Q: One residue stands out at this site: an aromatic phenylalanine that the binder meets from two helices at once. The target is a lipocalin-like domain-containing protein from Zhouia, and the sequence may be one domain of it.
Target sequence: MRSFLYLIAFIFLFTNCTTPVKEQINSLNGYWEIHKVEFPSGETKTYDINKFVDFIELKTDTSGIRKKLAPKIDGSFSSNNDHEDFRVSIQNKHLYLIYSTPFAEWKEEVLKVNKDQLIVINKEKLKYFYKRYKKLTLN
Starting design, a 73-residue minibinder: EDEEGDVELTEEDYAELVASGIAYVRKQVAEPPMSKGEQTMVFVRYIKGLLPRLSKSRLKRLARLFKRAAFGE

This is the structural model for those sequences.
Amino acid sequence: MRSFLYLIAFIFLFTNCTTPVKEQINSLNGYWEIHKVEFPSGETKTYDINKFVDFIELKTDTSGIRKKLAPKIDGSFSSNNDHEDFRVSIQNKHLYLIYSTPFAEWKEEVLKVNKDQLIVINKEKLKYFYKRYKKLTLN
Amino acid sequence: EDEEGDVELTEEDYAELVASGIAYVRKQVAEPPMSKGEQTMVFVRYIKGLLPRLSKSRLKRLARLFKRAAFGE
């Protein structure tokens, strides 16, 4: 029992892995579709079909771009030339995307990011829940 | 048209552009809600589309006036 308890504790420690920050940052890449927004009141609004998806592309380990793309039926995207540049920052174990332009600055805290989900909250306390955008495929 | 010249704006032009820009930003209601920074950039791009030769300094002034009018800043 004594040695078995240490083994069980070892297993629990091993199974309580946290995702490395680098892996979290790399998971930002890709196409994201909004499915829910939570307002500061706790009210929610859900989204099923969206005109736009958000595309995130890291340019370095700590910077990237974000832009809106309109999916087309043929699987391509239409876009204007606009994008937002961002920096990645870690402050007190919190992960932030910091957007800065000559006209405005804002940030989003990344509450969760993995292969399936992106959850961010902004200064106005709007919480955005994204899922990976998936094209319709035959069969 | 002089490609090197800046667009001149009167004080009335600033007020009209801010008012029309607020209306334009509000027409995005079908989109997910945007942060104040995102709304400011939608406004900025709206003005750039209307006045592509406008100087950056005048555009920055319009952005400040928009934020004041839209957000009470």
């Amino acid at each position: 029992m004594r040695s078995f308890l240490y083994l069980i504790a070892f297993i629990f420690l091993f199974t309580n892995c946290t995702t490395p920050v680098k892996e979290q940052i790399n998971s930002l890449n890709g196409y994201w579709e909004i499915h829910k927004v939570e307002f500061p009141s706790g009210e929610t609004k859900t989204y099923d079909i969206n005109k736009f998806v958000d595309f995130i592309e890291l340019k370095t380990d700590t910077s990237g771009i974000r832009k809106k793309l309109a999916p087309k039926i043929d699987g391509s995207f239409s876009s204007n030339n606009d994008h937002e540049d961002f920096r990645v920052s870690i402050q007190n174990k919190h992960l932030y995307l910091i957007y800065s332009t000559p006209f405005a600055e804002w940030k989003e805290e990344v509450l969760k990011v993995n292969k399936d989900q992106l959850i961010v909250i902004n200064k106005e306390k709007l919480k955005y829940f994204y899922k990976r955008y998936k094209k319709l495929t035959l069969n | 048209e002089d490609e090197e010249g800046d667009v001149e704006l009167t004080e009335e032009d600033y007020a009209e552009l801010v008012a029309s820009g607020i209306a334009y930003v509000r027409k995005q209601v079908a989109e997910p809600p945007m942060s104040k920074g995102e709304q400011t950039m939608v406004f900025v791009r709206y003005i750039k589309g209307l006045l592509p030769r406008l100087s950056k300094s005048r555009l920055k002034r319009l952005a400040r006036l928009f934020k004041r009018a839209a957000f009470g800043e």
What surrounds that phenylalanine?

A: It is the target's F103. The binder's M41 and V44 on helix 2 and L59, K60 and A63 on helix 3 all lie against it, and the K67 side chain hydrogen-bonds to its backbone. Nearby, the binder's R45 pairs with the target's acidic D82 and E84, while P32 and P33, in the loop before helix 2, cover I34, V37, F39, Y47 and L126. The structures and the binding effects here are all computed, not measured, and may be wrong.

Q: Start with E38K and T40N, both on helix 2. What happens to affinity?

A: In the baseline, E38 lies against the target's W106 with its negative charge near that of E108, and T40 touches A104. Predicted affinity decreases, so the baseline stays. The model doesn't settle on a reliable pose for this design, so contacts can't explain the drop. Removing the like-charge pair with E108 is evidently not enough to help.

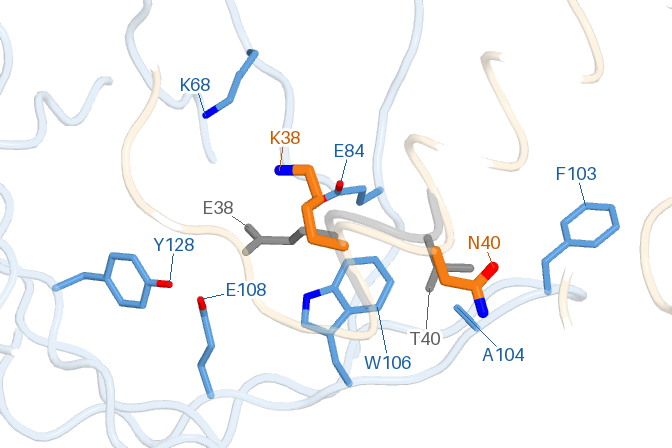
E38K and T40N near the target's W106, E108 and A104, with the old side chains in gray, the new ones in orange and the target's residues in blue. Dashes in these pictures mark polar contacts in a single prediction; some don't hold up in repeat predictions, and the text doesn't count them.

Q: Next, K48R on helix 2 with L54V in the loop before helix 3. Is the binder improved?

A: Neither K48 nor L54 has a steady contact with the target. It appears so, and by a large margin in the predictions: R48 and V54 both enter the baseline. R48 now reaches F103, while V54 still touches nothing on the target. Arginine's larger side chain may help it reach, but the two swaps came together, so neither can claim the gain.

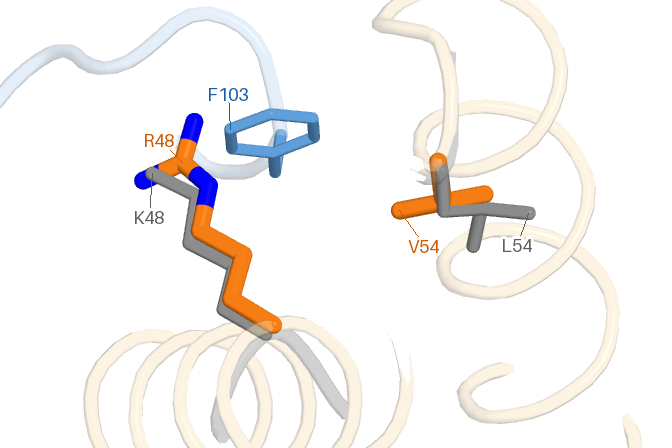
K48R and L54V, with the target's F103.

Q: How does M41K on helix 2, paired with K60S on helix 3, alter the interaction?

A: M41 fills a greasy patch made by the target's T101, F103 and W106, and K60 lies along P102 and F103. The predicted interaction is greatly diminished, and the baseline stays. No trustworthy pose emerges. One plausible reason is that a charged lysine suits that patch poorly, though K60S may share the blame.

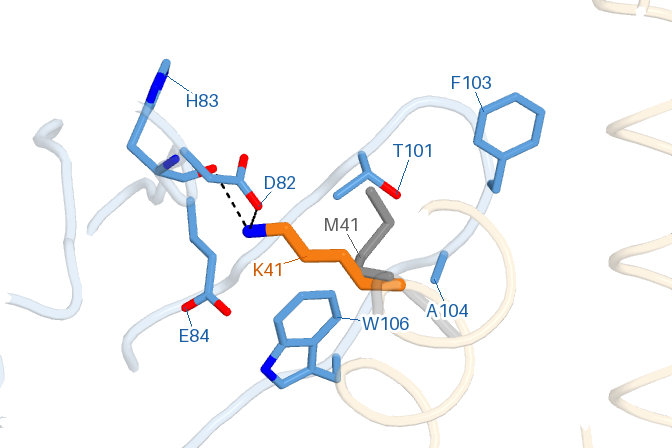
M41K beside the target's T101, F103 and W106.

Q: What do P33Q, in the loop, and K67M, on helix 3, do to affinity?

A: P33 sits against V37, F39 and L126, and its backbone hydrogen-bonds to Y128. K67's side chain hydrogen-bonds to the backbone of F103. Predicted affinity decreases, and the baseline is kept. The binder shifts: Q33 now meets I34, M67 meets A104 and W106, and K36 gains a salt bridge with E124, but E38 loses W106. Polar glutamine is probably a poorer match for the greasy pocket P33 occupied, and methionine cannot replace K67's hydrogen bond.

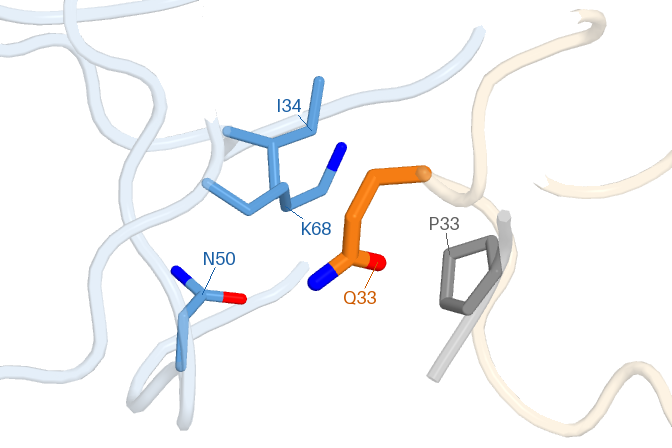
P33Q near the target's I34, N50 and K68, with the old binder laid onto the new pose.

Q: Is the binder improved by E31A, in the loop, with E38D, on helix 2?

A: At this stage E31 rests against the target's F52, and E38 against W106, near E108. It appears not: binding is predicted to be far worse, and the baseline stands. A31's backbone hydrogen-bonds to Y47, but D38 no longer reaches W106 and still has its charge near E108. Aspartate's shorter side chain may explain that lost contact; how much each swap costs is unclear.

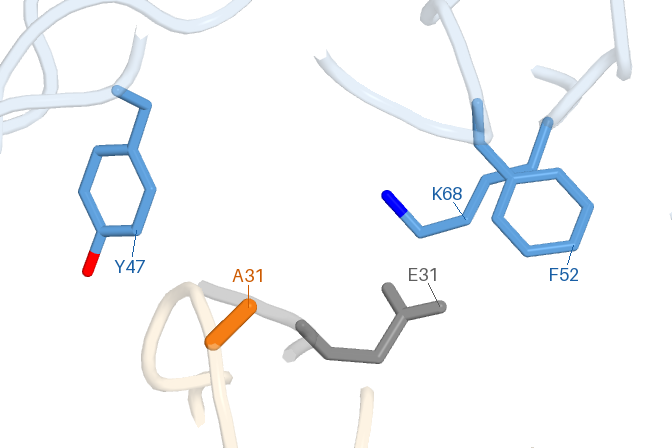
E31A near the target's Y47, F52 and K68.

Q: V29T is in the loop and I47V is on helix 2. How do they alter the interaction?

A: Neither original residue has a steady contact with the target. The predicted interaction is enhanced, a plain gain, so T29 and V47 join R48 and V54 in the baseline. The new residues don't touch the target either. The visible change is at E31, which now forms a salt bridge with K45 and a hydrogen bond to Y47, while R48 lets go of F103. The opposite charges of E31 and K45 may account for some of the gain, but the contacts don't show how the swaps bring it about.

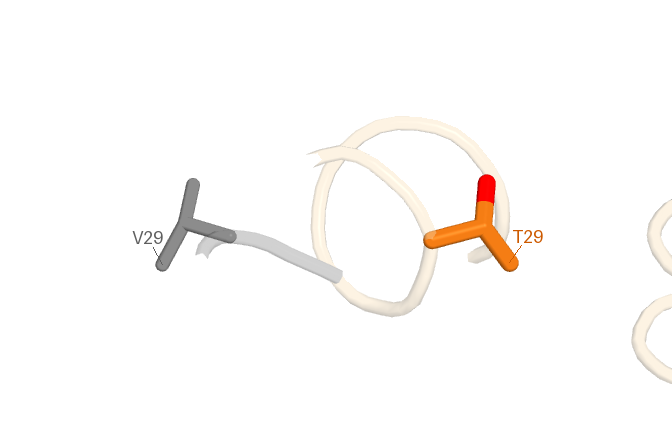
V29T, with the old binder laid onto the new pose and no target residue close enough to be drawn.

Q: What happens to affinity with R45K on helix 2 and A63E on helix 3?

A: R45 lies against D82, forms salt bridges with D82 and E84, and hydrogen-bonds to the backbone of H83. A63 is a small contact on F103. Predicted affinity decreases sharply, and the baseline holds. The pose is unreliable, so no new contacts can be read. Lysine keeps the positive charge at 45, so a charged glutamate facing F103 may be part of the trouble, but the pair can't be separated.

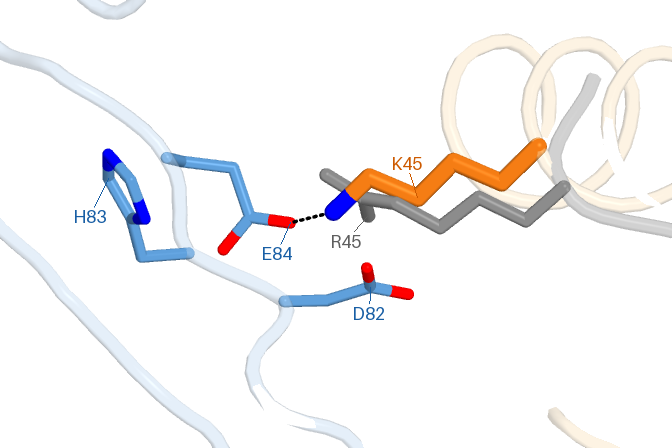
R45K near the target's D82, H83 and E84.

Q: Is the binder improved by E31K with A63G?

A: E31 touches K45 and Y47, with a salt bridge to the first and a hydrogen bond to the second; A63 touches F103. It appears not: binding is predicted to be far worse, and the baseline remains. Both positions lose their steady contacts. K31 would set positive charge against the target's positive K45, which probably repels it, and glycine has no side chain to offer F103.

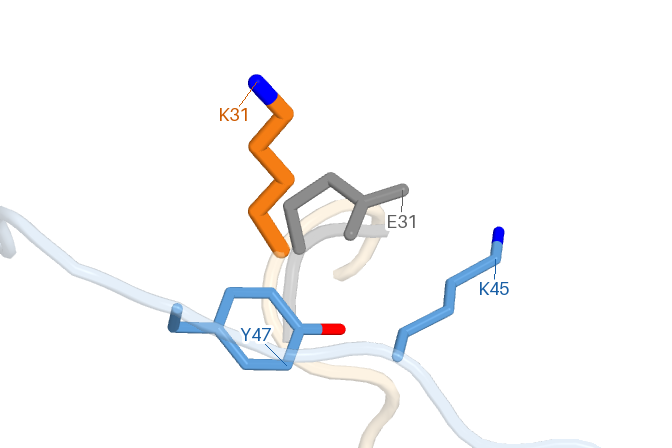
E31K near the target's K45 and Y47.

Q: How do R45V on helix 2 and L59M on helix 3 alter the interaction?

A: R45 serves D82, H83 and E84 as before, and L59 sits against F103. The predicted interaction is diminished, and the baseline stays. M59 keeps its hold on F103, but V45 only grazes N80 and D82. Valine has no charge or polar group to offer the acidic pair, which is the likeliest visible cause.

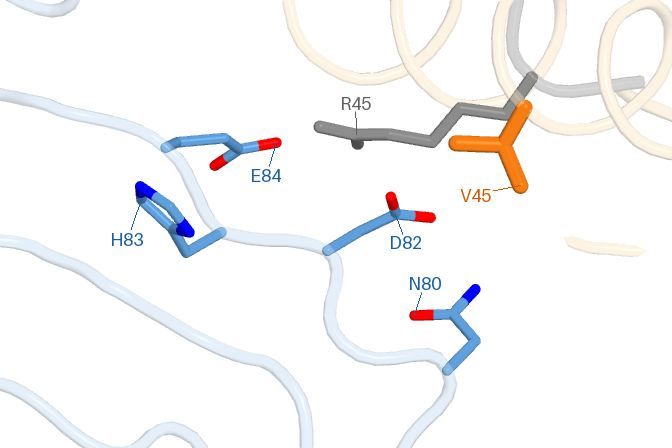
R45V near the target's N80, D82, H83 and E84.

Q: What do S35K, in the loop, and E38Y, on helix 2, do to affinity?

A: S35 makes only light contact with W106, N122, E124 and Y128, while E38 lies against W106, near E108. Predicted affinity decreases by a wide margin, so the baseline is unchanged. Yet there are new contacts: K35 forms a salt bridge with E108 and meets W106 and N122, and Y38 covers K68, E84 and W106. Against that, K35 sits near the target's like-charged R66, and K36 loses its backbone hydrogen bond to E124. Those costs may outweigh the gains, though the contacts don't settle it.

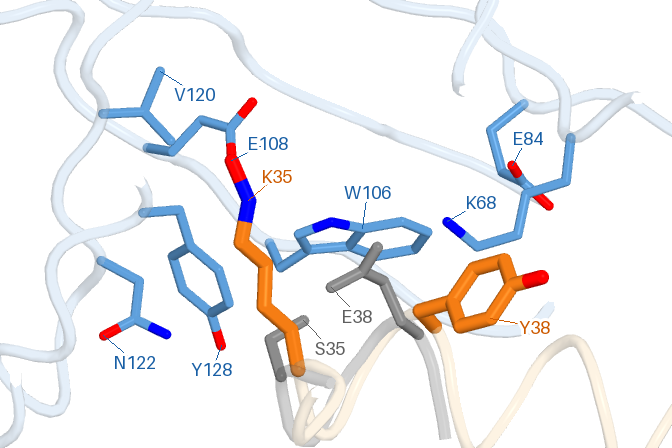
S35K and E38Y among the target's K68, E84, W106, E108 and N122.

Q: Is the binder improved by P32F, in the loop, with M41R, on helix 2?

A: P32 touches Y47, and M41 fills the patch of T101, F103 and W106. It appears not; binding is predicted to worsen, and the baseline stays. F32 spreads over I34, Y47 and Y128, and R41 hydrogen-bonds to the backbone of H83 while touching E84 and W106. But R41 gives up T101 and F103, and E31 loses its salt bridge with K45. A charged side chain is probably a poor replacement for methionine in the greasy patch.

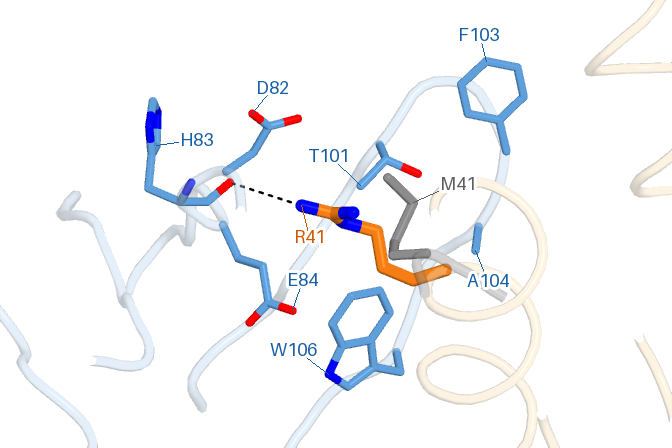
M41R near the target's H83, E84, T101, F103 and W106.

Q: How do P33L, in the loop, and K56S, on helix 3, alter the interaction?

A: P33 sits against V37 and F39 with its backbone bonded to Y128, and K56 lies along P102 and F103. The predicted interaction is strongly diminished, and the baseline holds. L33 moves to I34 and Y47 without the Y128 bond, S56 just brushes F103, and K36 loses its backbone bond to E124. Leucine is greasy too, so greasiness alone doesn't seem to meet the need at 33; serine is probably too short to cover what K56 did.

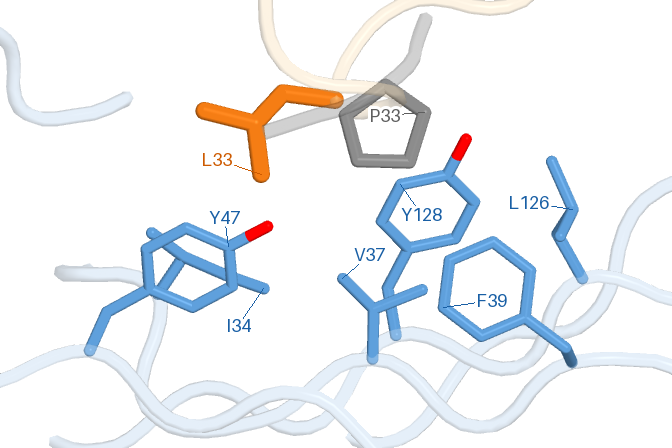
P33L near the target's I34, V37, F39, Y47 and Y128.

Q: What happens to affinity with V44I on helix 2 and A63L on helix 3?

A: Both original residues touch F103. Predicted affinity decreases, and the baseline stays. I44 and L63 still touch F103, but K67 loses its hydrogen bond to that residue's backbone and K60 loses P102. The added bulk may crowd helix 3 out of place, though either swap could be responsible.

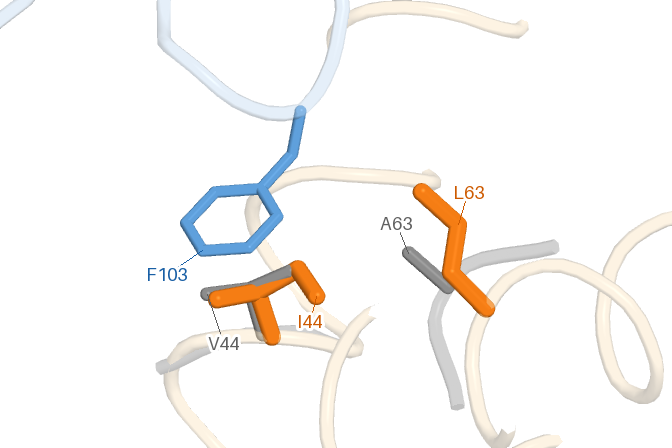
V44I and A63L against the target's F103.

Q: Is the binder improved by E31R, in the loop, with K67Y, on helix 3?

A: E31 bridges to K45 and hydrogen-bonds to Y47; K67 hydrogen-bonds to the backbone of F103. It appears not: the prediction is far worse, and the baseline is kept. R31 has only faint contact with K45, Y47 and F52, Y67 has none that lasts, and A63 also loses F103. Like charges on R31 and K45 probably repel.

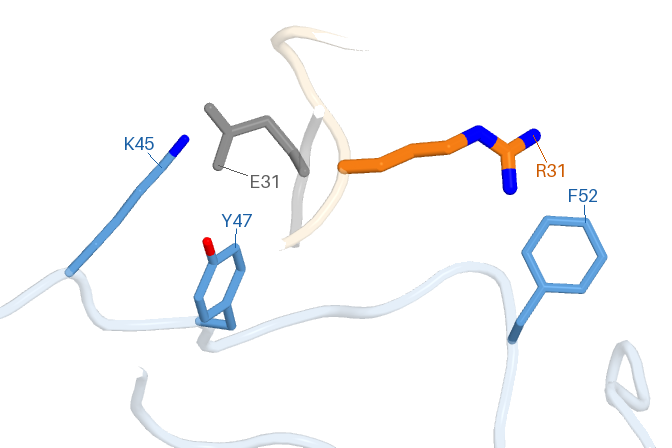
E31R near the target's K45, Y47 and F52.

Q: How do P32A, in the loop, and L59F, on helix 3, alter the interaction?

A: P32 touches Y47, and L59 touches F103. The predicted interaction is greatly diminished, so the baseline remains. The pose can't be trusted, and the contacts offer no explanation. Alanine's smaller surface against Y47 and phenylalanine's extra bulk near F103 are both possible causes.

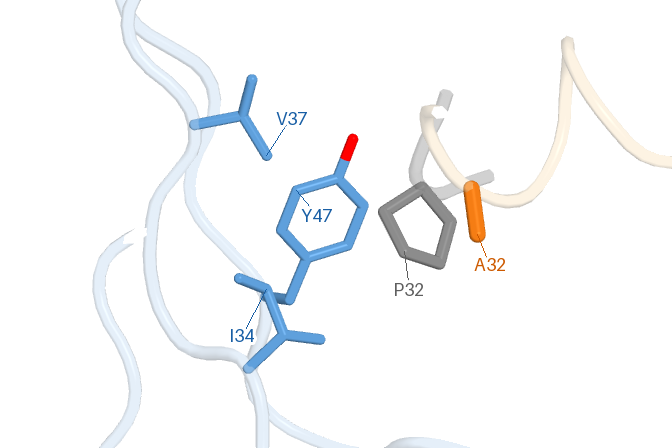
P32A near the target's I34, V37 and Y47, with the variant laid onto the earlier design's pose.

Q: What do V44M and R45N, neighbors on helix 2, do to affinity?

A: V44 touches F103, and R45 holds D82, H83 and E84. Predicted affinity falls steeply, and the baseline stays. M44 still meets F103, but N45 makes no steady contact. Asparagine is shorter and uncharged, so losing the acidic pair is the likelier cause, without clearing M44.

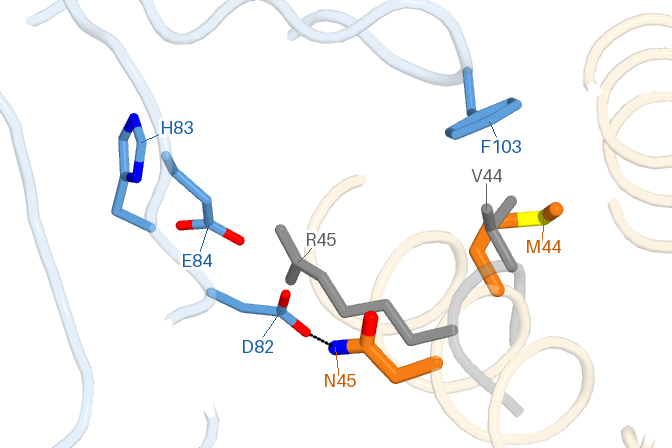
R45N and V44M near the target's D82, H83, E84 and F103.

Q: Is the binder improved by P33Y, in the loop, with M41K, on helix 2?

A: P33 covers V37 and F39 with its backbone bonded to Y128, and M41 fills the patch at T101, F103 and W106. It appears not; binding is predicted to be far worse, and the baseline stands. Again no dependable pose appears. Lysine's charge in a greasy patch is a reasonable suspect, but P33Y changes a sensitive position too.

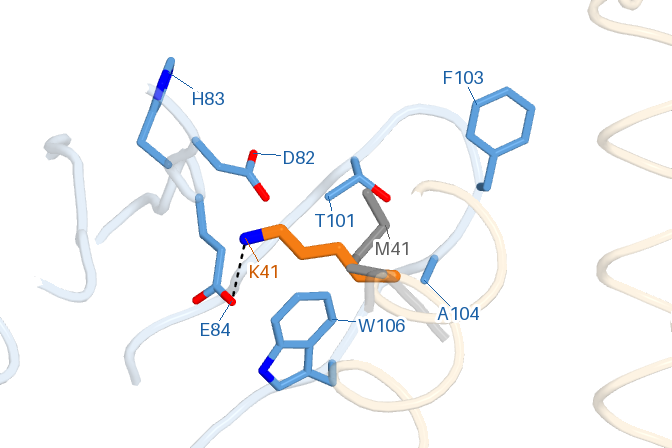
M41K near the target's T101, F103 and W106.

Q: How do P32I, in the loop, and R45Y, on helix 2, alter the interaction?

A: P32 touches Y47, and R45 makes its salt bridges with D82 and E84 and its bond to the H83 backbone. The predicted interaction is left about as it was, so the baseline is not replaced. I32 keeps Y47, and Y45 still meets D82 and hydrogen-bonds to E84. E31 trades its side-chain links to K45 and Y47 for backbone hydrogen bonds to both. Tyrosine's polar group may make up for part of the lost charge.

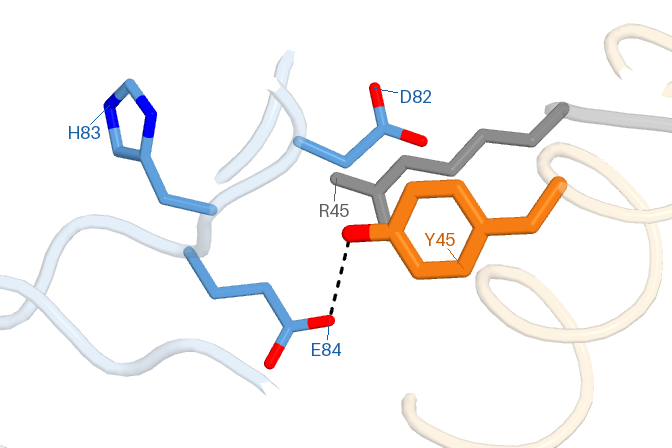
R45Y near the target's D82, H83 and E84.

Q: What happens to affinity with E31L, in the loop, and G37N, on helix 2?

A: E31 has its salt bridge with K45 and its bond to Y47, and G37 makes slight contact with A104 and W106. Predicted affinity decreases, and the baseline stays. N37 gains a hydrogen bond to the backbone of E105, but L31 turns to F52 and K68, P32 loses Y47, and T40 loses A104. Leucine can't pair with K45's charge, which probably contributes.

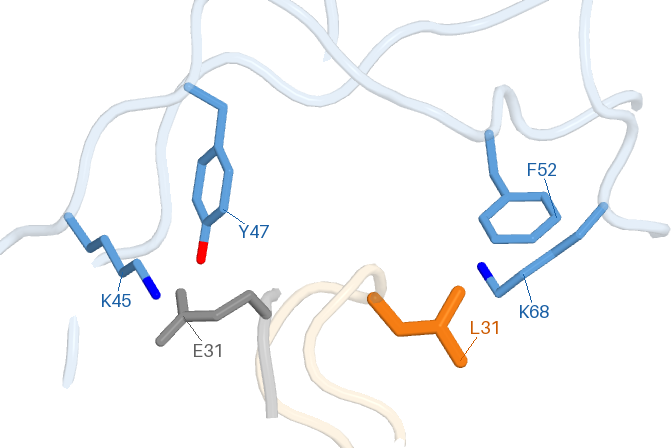
E31L near the target's K45, Y47, F52 and K68.

Q: Which design is the overall best?

A: The baseline carrying K48R, L54V, V29T and I47V, predicted to be far better than the start.
Final design: EDEEGDVELTEEDYAELVASGIAYVRKQTAEPPMSKGEQTMVFVRYVRGLLPRVSKSRLKRLARLFKRAAFGE

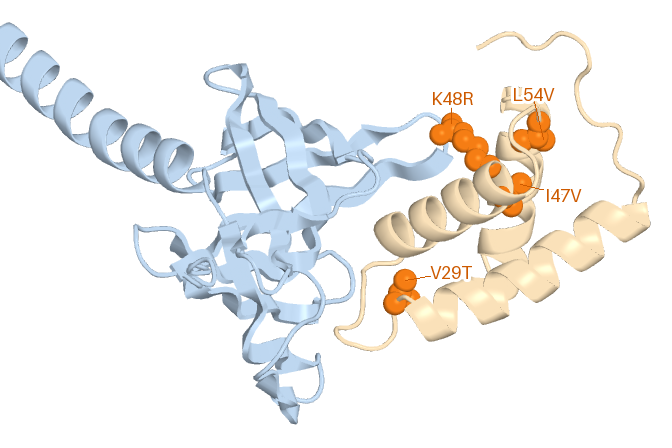
The whole final complex, with the target in pale blue, the binder in pale orange and the side chains that differ from the start as orange spheres.

Q: So what does this target want from a binder?

A: The predictions favor a compact, greasy cover over F103: methionine at 41, valine at 44, leucine at 59 and alanine at 63, with K56, K60 and K67 around it. Every swap tried at these positions lost, bulkier ones included, but always with a partner, so the cost of each is uncertain. Charge at 41 looks especially doubtful.

Position 45 needs a side chain that reaches D82 and E84. Arginine does this, and tyrosine roughly held its place; valine and asparagine lost the contact. Lysine also fared badly, but alongside A63E.

In the loop, the predictions favor a negative charge at 31 facing K45; alanine, leucine, lysine and arginine all did worse in their pairs. Proline at 33 is worth keeping, since glutamine, leucine and tyrosine all came with losses. Position 32 seems to want a greasy side chain on Y47, and isoleucine was tolerated. Glutamate at 38 is best left alone despite its closeness to E108, for reasons the contacts don't explain.

Finally, both gains came from swaps at positions with no steady target contact beforehand. Such positions deserve attention, while contacts that already work are best disturbed sparingly.